Mutational analysis of a minibinder against translation initiation factor IF-1

The target was bacterial IF-1, a small protein that binds the 30S ribosomal subunit during translation initiation. The site consisted mainly of β-strands and adjoining loops, with a mixture of charged, polar and nonpolar side chains.

Target sequence: MVVHLEGLMAKEENVEMQGTVLETLPNTVFRVELENGHVITAHISGKMRKNYIRILTGDKVTVELTTYDTEKGRITFRSR

Starting binder sequence: PKSKKQLYDEAFDDLLAFAEEADRLLKAGGLSEEEERRIYAENDRKDLIADKGWDEMLEEIRALQ

Here is the predicted structure of the unmutated complex.
Amino acid sequence: MVVHLEGLMAKEENVEMQGTVLETLPNTVFRVELENGHVITAHISGKMRKNYIRILTGDKVTVELTTYDTEKGRITFRSR
Amino acid sequence: PKSKKQLYDEAFDDLLAFAEEADRLLKAGGLSEEEERRIYAENDRKDLIADKGWDEMLEEIRALQ
Repeated sequence: MVVHLEGLMAKEENVEMQGTVLETLPNTVFRVELENGHVITAHISGKMRKNYIRILTGDKVTVELTTYDTEKGRITFRSR
Repeated sequence: PKSKKQLYDEAFDDLLAFAEEADRLLKAGGLSEEEERRIYAENDRKDLIADKGWDEMLEEIRALQ
């Protein structure tokens, strides 16, 4: 894997990926299929929760991941 | 002492376990409105804890730069 130096700034600590919600657990935890086909479990960001953003199965979301863990993420944005 | 990653993992696992149990209870039915409100409130509380843990984990990662 080639690491791009401009990508090493803040982004090596976390990566944003798009995904589709496969399953919702009572409005805070979601199974998300990422664009690369990997399925992760994500919690909704506190910011989105405070704004009452409802996420449903099939919605497209942005997931924040870290290099510490490839199985957990945070949903930071819902596009539809 | 636990790392920020470990603290986040514990908060996330706690949230996930509660959310899975809440899902089973809500799907089974028979809960009063008050019981449902308490379940959602606890879910929100655990999400807040996990979300703070995520932020602290990111701060730790950035501090290692």

The 65-residue binder met the site with two helices. All structures and binding outcomes reported here were computed rather than measured. Each trial mutated the current lead, meaning the best binder so far, beginning with the starting design.

Trial 1. As a result of N43Y/W54F, predicted affinity fell. On helix 2, binder Tyr43 lost the hydrogen bonds that asparagine had made to target Thr28 and the Pro26 backbone. Binder Phe54, smaller than tryptophan and without its ring NH, lost the hydrogen bond to target Glu64 and contact with Leu65 and Gly73. Either mutation could have been responsible.

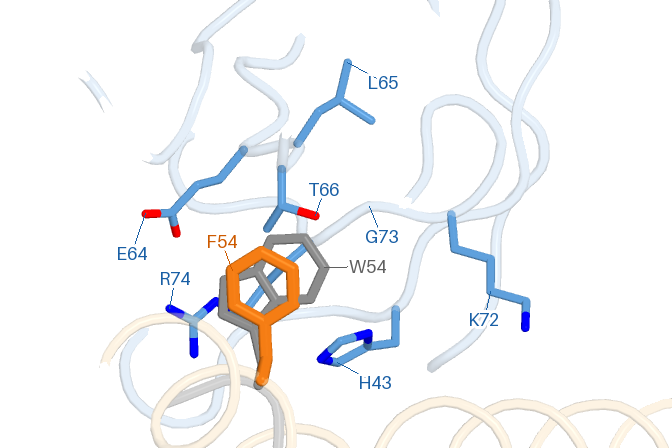
W54F beside target His43, Glu64, Thr66 and Arg74, with the old side chain gray, the new one orange and target residues blue. Dashes in these pictures mark polar contacts in a single prediction; some don't hold up in repeat predictions, and the text doesn't count them.

Trial 2. The model suggested that L16F/D51N left affinity lower than before. Binder Phe16, on helix 1, lay more fully against target Leu25, Val29 and Thr41 than leucine had. On helix 2, neutral Asn51 exchanged a salt bridge with target Arg74 for a hydrogen bond and no longer bonded to target His43, which may have outweighed the added packing.

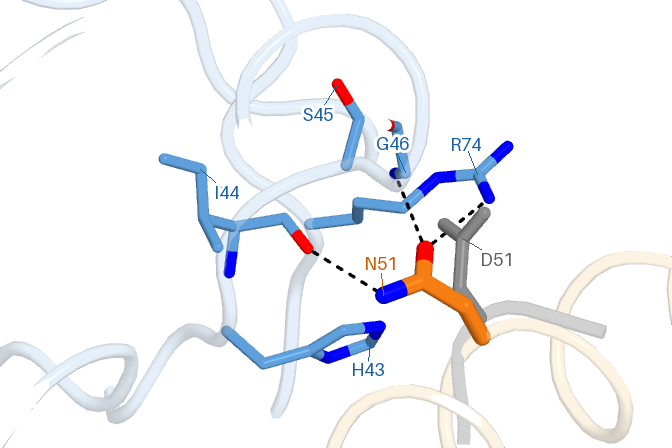
D51N beside target His43, Gly46 and Arg74.

Trial 3. Predicted binding after D47Y/D51H was far worse than that of the current lead. Binder Tyr47, on helix 2, gained hydrogen bonds to the target backbone at Ile44, Ser45 and Gly46. However, the two replaced aspartates had formed salt bridges with target Arg49 and Arg74, and this trial could not separate the costs of removing them.

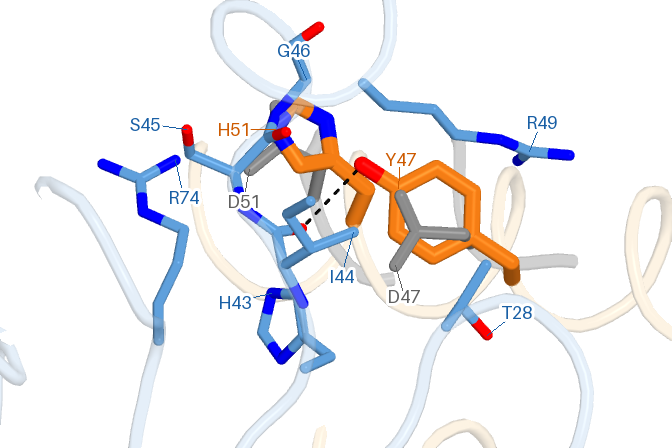
D47Y/D51H beside target His43, Gly46, Arg49 and Arg74.

Trial 4. D23N/I61M brought a gain in predicted affinity, and the variant became the current lead. Binder Asn23, on helix 1, kept contact with target Leu25 but not Pro26. Binder Met61, late in helix 2, touched target Glu13, Thr66 and Tyr68 just as isoleucine had. Binder Asn43 moved a hydrogen bond from target Pro26 to Asn27, but the contacts did not clearly explain the gain.

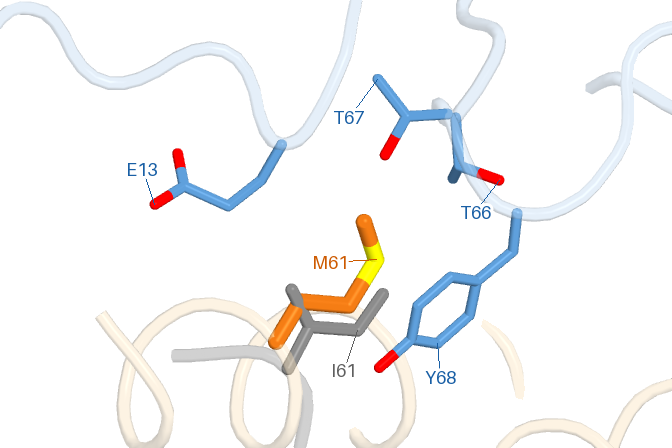
I61M beside target Glu13, Thr66 and Tyr68.

Trial 5. According to the model, L48Y/D51Y left affinity far lower than before. Binder Tyr48, on helix 2, made no lasting target contact, where leucine had only grazed target Arg49. Binder Tyr51 rested against target Gly46 without the aspartate's hydrogen bonds or its salt bridge to target Arg74, making it the likelier cause.

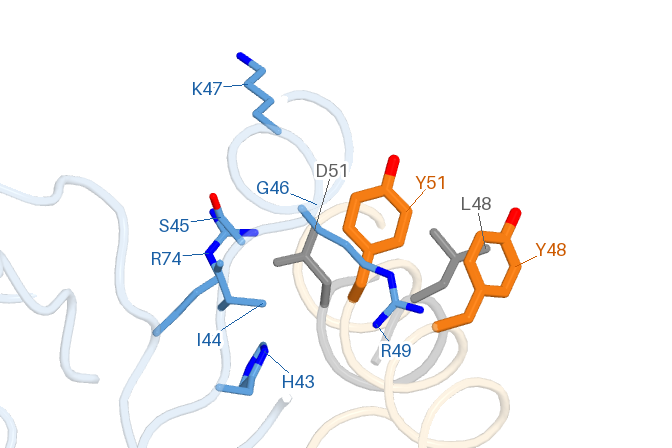
L48Y/D51Y beside target His43, Gly46, Arg49 and Arg74.

Trial 6. Computed binding after Y8D/L58N was far worse than that of the current lead. Binder Tyr8, on helix 1, had packed against and hydrogen-bonded to target His43, while Leu58, on helix 2, had touched target Asn14. The variant could not be placed reliably on the target, so loss of this packing was only a possible explanation.

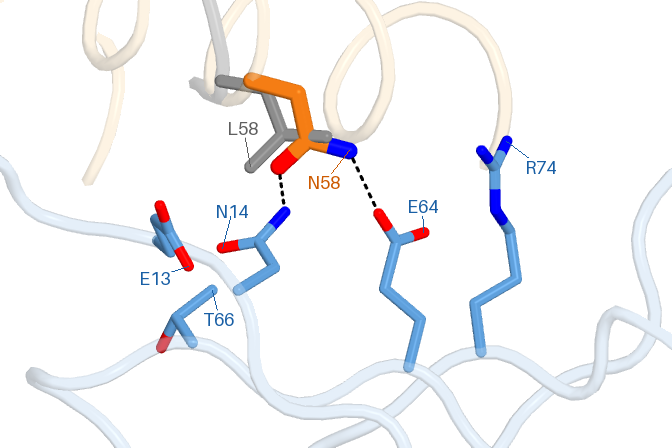
L58N with target Glu13, Asn14 and Glu64.

Trial 7. As a result of Y8F/L48Y, predicted affinity rose, and both mutations were kept. Binder Phe8 still lay against target His43, suggesting that the ring mattered more than the tyrosine's hydrogen bond. Binder Tyr48 only brushed target Arg49. New contacts of binder Phe12 with target His43 and binder Trp54 with target Lys72 may have helped, though neither mutation could be credited alone.

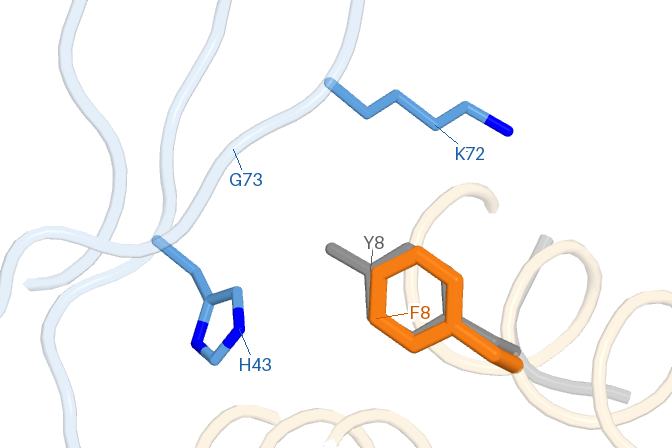
Y8F beside target His43, Lys72 and Gly73.

Trial 8. The model suggested that P1G/D47Y left affinity higher than before, and the pair was carried forward. Binder position 1 made no stable target contact in either form. Binder Tyr47 gave up a salt bridge with target Arg49 and a hydrogen bond to target His43, but packed against both and bonded to the target backbone at Ile44, Ser45 and Gly46. This fit probably accounted for the gain, and it pointed to D51H as the liability in trial 3.

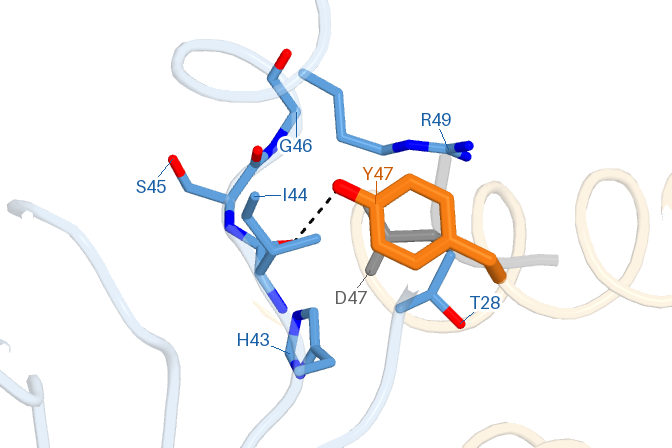
D47Y beside target Thr28, Ile44, Ser45, Gly46 and Arg49.

Trial 9. Modelled binding after Y47D/D55H was far worse than that of the current lead. Binder Asp47 recovered its salt bridge with target Arg49 but lacked the tyrosine's backbone hydrogen bonds. Farther along helix 2, binder His55 made a hydrogen bond to target Arg74 in place of a salt bridge. Both losses plausibly contributed.

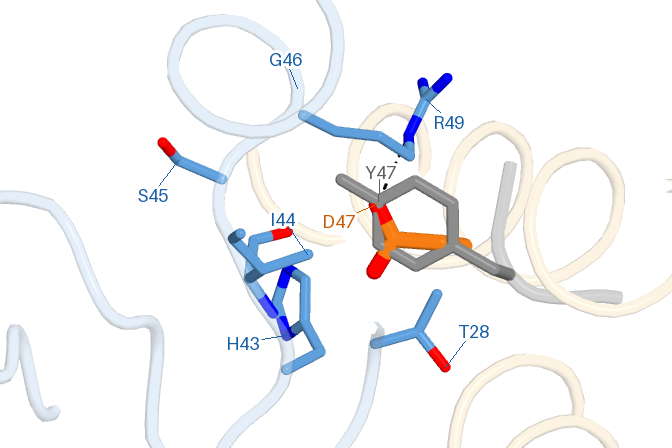
Y47D beside target Ile44, Ser45, Gly46 and Arg49.

Trial 10. E20R/M61I resulted in a loss of predicted affinity. Binder Glu20, on helix 1, had paired with target Arg31, and arginine replaced that attraction with two neighbouring positive charges. Binder Ile61 kept contact with target Thr66 and Tyr68 but not Glu13. Repulsion was a likely factor, although the reversion may also have mattered.

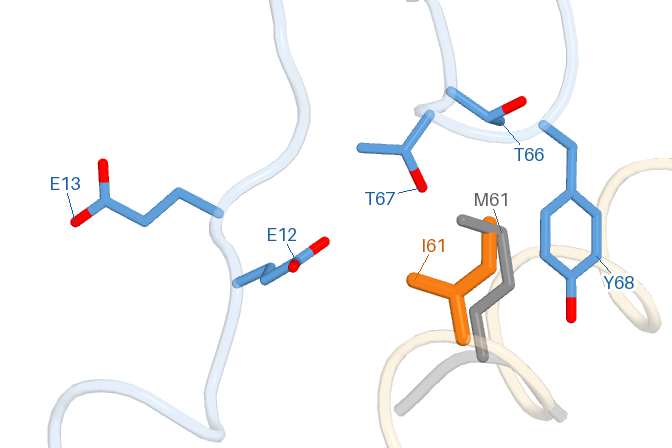
M61I beside target Glu13, Thr66 and Tyr68.

Trial 11. In the model, W54H/D55E left affinity far lower than before. Binder Glu55 preserved the salt bridge to target Arg74. Binder His54 bonded to target His43 and touched Arg74, but lost the tryptophan's reach across target Glu64, Leu65, Thr66, Lys72 and Gly73. The smaller ring seemed the more likely cause.

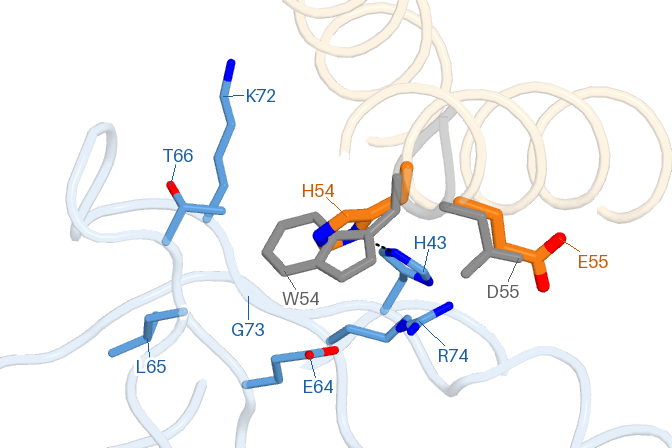
W54H/D55E beside target His43, Glu64, Thr66 and Arg74.

Trial 12. Predicted binding after Y47Q/Q65R was worse than that of the current lead. Binder Gln47 still bonded to the target backbone at Ile44, but no longer at Ser45 or Gly46, and it lost contact with target His43. At the binder's C-terminus, Arg65 lost the glutamine's contacts with target Lys11 and Glu13. Either change could have weakened the interface.

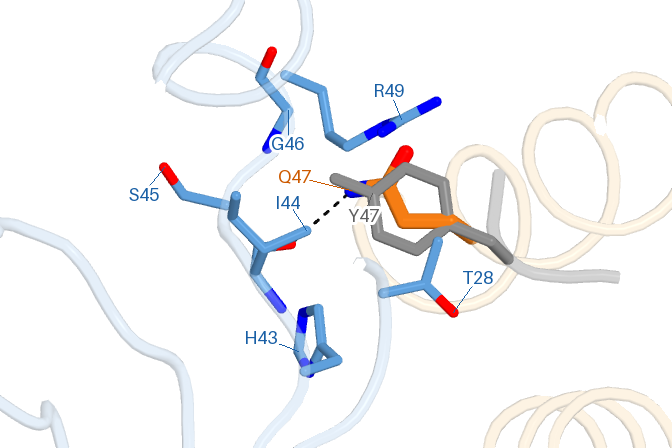
Y47Q beside target His43, Ile44, Ser45 and Gly46.

Trial 13. As a result of A19V/Y47D, much predicted affinity was lost. Binder Val19, on helix 1, touched target Leu25 and Val29 as alanine had, although its neighbours lost contacts, possibly through crowding. Binder Asp47 again traded backbone hydrogen bonds for a salt bridge with target Arg49, consistent with tyrosine suiting this position better.

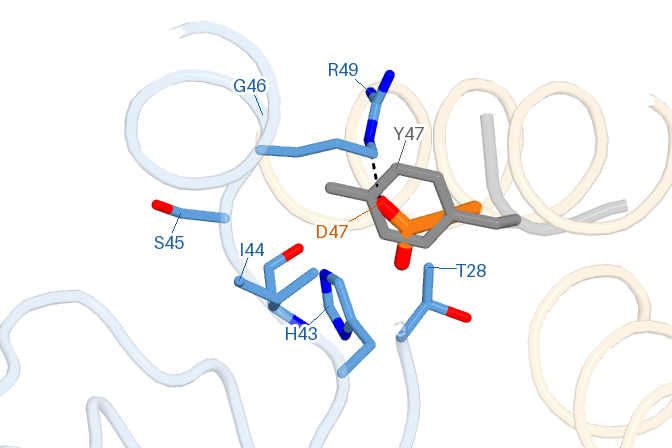
Y47D beside target Thr28, Ile44 and Arg49.

Trial 14. The model suggested that Y48W/M57W left affinity far lower than before. Binder Trp48 gained packing against target Gly46, Arg49 and Lys50, while position 57, also on helix 2, shifted from target Tyr68 to Thr66. These contacts did not explain the drop. The added bulk may have disturbed the wider fit, since binder Lys5 lost its salt bridge to target Asp69.

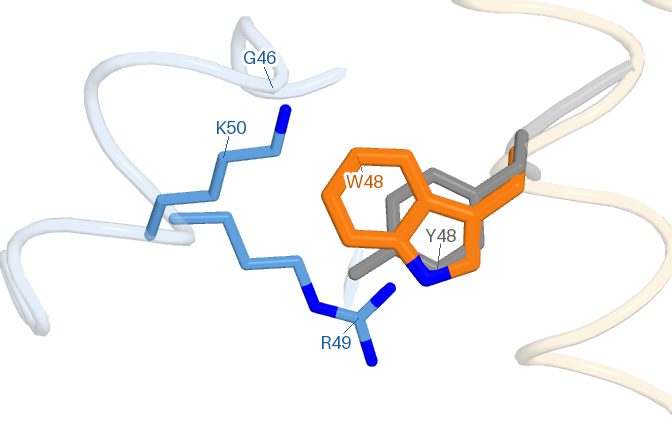
Y48W beside target Gly46, Arg49 and Lys50.

Trial 15. Computed binding after F8Y/N43Q was far worse than that of the current lead. Binder Tyr8 scarcely reached target His43, and binder Phe12 also lost contact with it. The binder's longer Gln43 kept the hydrogen bond to target Thr28 but switched from Asn27 to the Pro26 backbone. Looser packing around the histidine may have contributed, though neither mutation was isolated.

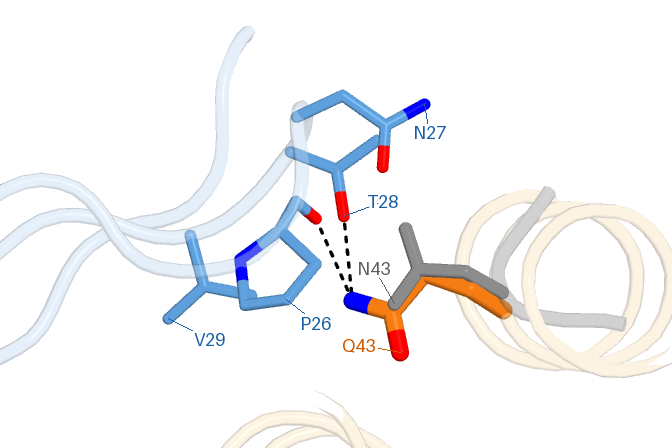
N43Q beside target Pro26, Asn27 and Thr28.

Trial 16. N23M/D51H caused a large loss of predicted affinity. Binder Met23 touched target Pro26 as well as Leu25. Binder His51 merely rested against target Gly46, without the aspartate's bonds to target His43, Gly46 and Arg74. The result again suggested a need for a small, negatively charged side chain at position 51.

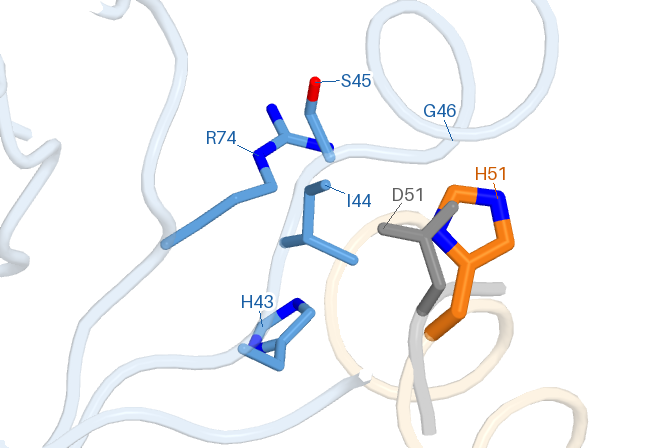
D51H beside target His43, Gly46 and Arg74.

Trial 17. The model indicated that D51M/W54F left affinity far lower than before. Binder Met51 touched target His43 but reproduced none of the aspartate's polar interactions. Binder Phe54 lost contact with target Glu64, Leu65 and Lys72. Nonpolar packing alone appeared insufficient across this part of the site.

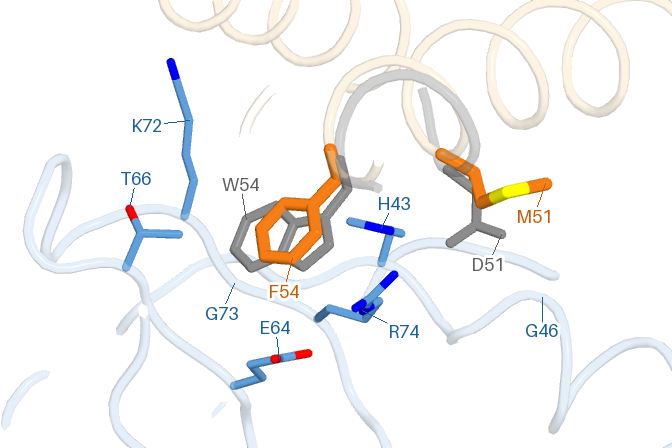
D51M/W54F beside target His43, Gly46, Glu64 and Arg74.

Trial 18. Modelled binding after W54Q/M61K was far worse than that of the current lead. Binder Gln54 kept a hydrogen bond to target Glu64 but packed only against Arg74. Binder Lys61 left target Glu13, Thr66 and Tyr68 for Glu12. The surviving hydrogen bond apparently could not make up for the packing lost at both positions.

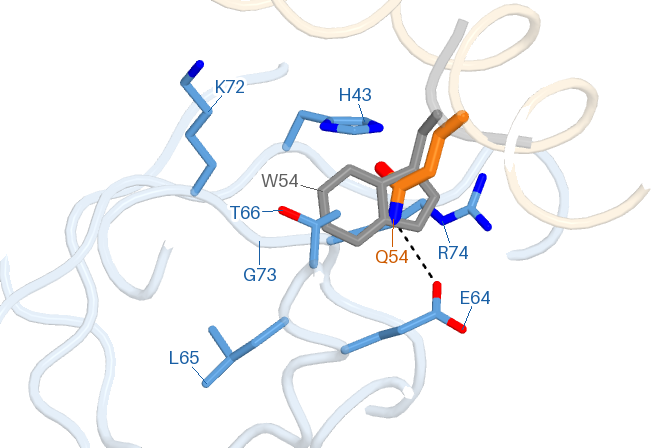
W54Q beside target His43, Glu64, Thr66 and Arg74.

Trial 19. As a result of A22P/L26F, predicted affinity fell sharply. Binder Ala22 and Leu26, on helix 1, had both lain against target Pro26, and the variant had no dependable binding arrangement. Proline may have disrupted the helix, or phenylalanine may have crowded the target loop, but no contacts were available to support either idea.

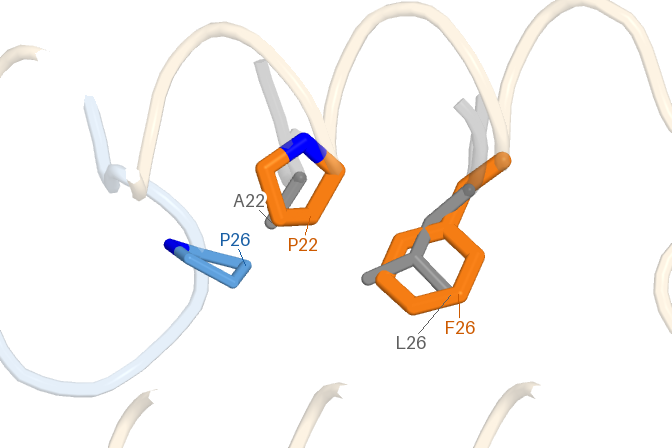
A22P/L26F beside target Pro26, with the variant laid onto the earlier design's pose.

The best design overall came from trial 8 and carried P1G/Y8F/D23N/D47Y/L48Y/I61M. Its predicted binding was far better than that of the starting design, and its interface was modelled with confidence.

Final binder sequence: GKSKKQLFDEAFDDLLAFAEEANRLLKAGGLSEEEERRIYAENDRKYYIADKGWDEMLEEMRALQ

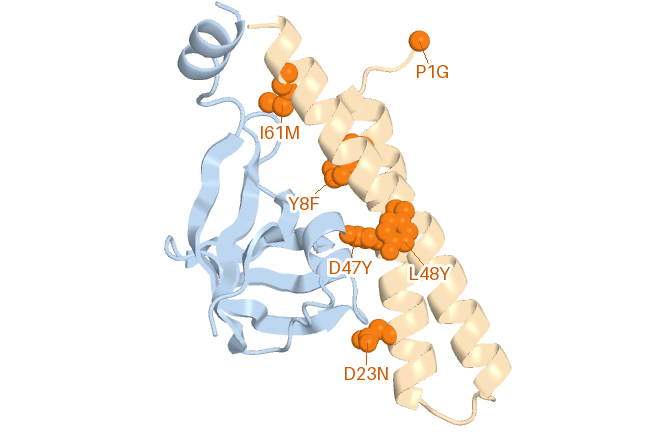
The final complex, with the target pale blue, the binder pale orange and side chains that differ from the start shown as orange spheres.

The predictions favored an interface built on binder positions 47, 51 and 54 of helix 2. Position 47 did best as a tyrosine that packed against the target and bonded to its backbone from Ile44 to Gly46. Position 51 did best as an aspartate linking target His43, Gly46 and Arg74, and position 54 as a tryptophan that covered the strands and bonded to target Glu64. Every variant that replaced binder Asp51 or Trp54 fared worse, although each carried two mutations.

Around this core, the favored binder placed the rings of Phe8 and Phe12 against target His43, the flexible Met61 against target Thr66 and Tyr68, and the short amide of Asn43 beside target Asn27 and Thr28. It also kept acidic residues at positions 20 and 55, opposite target Arg31 and Arg74. The evidence for these individual choices was weaker. The predictions argued against removing the charge at binder position 51, shrinking the ring at 54, setting a positive charge opposite target Arg31, pairing tryptophans at binder positions 48 and 57, or introducing proline and extra bulk where helix 1 met target Pro26.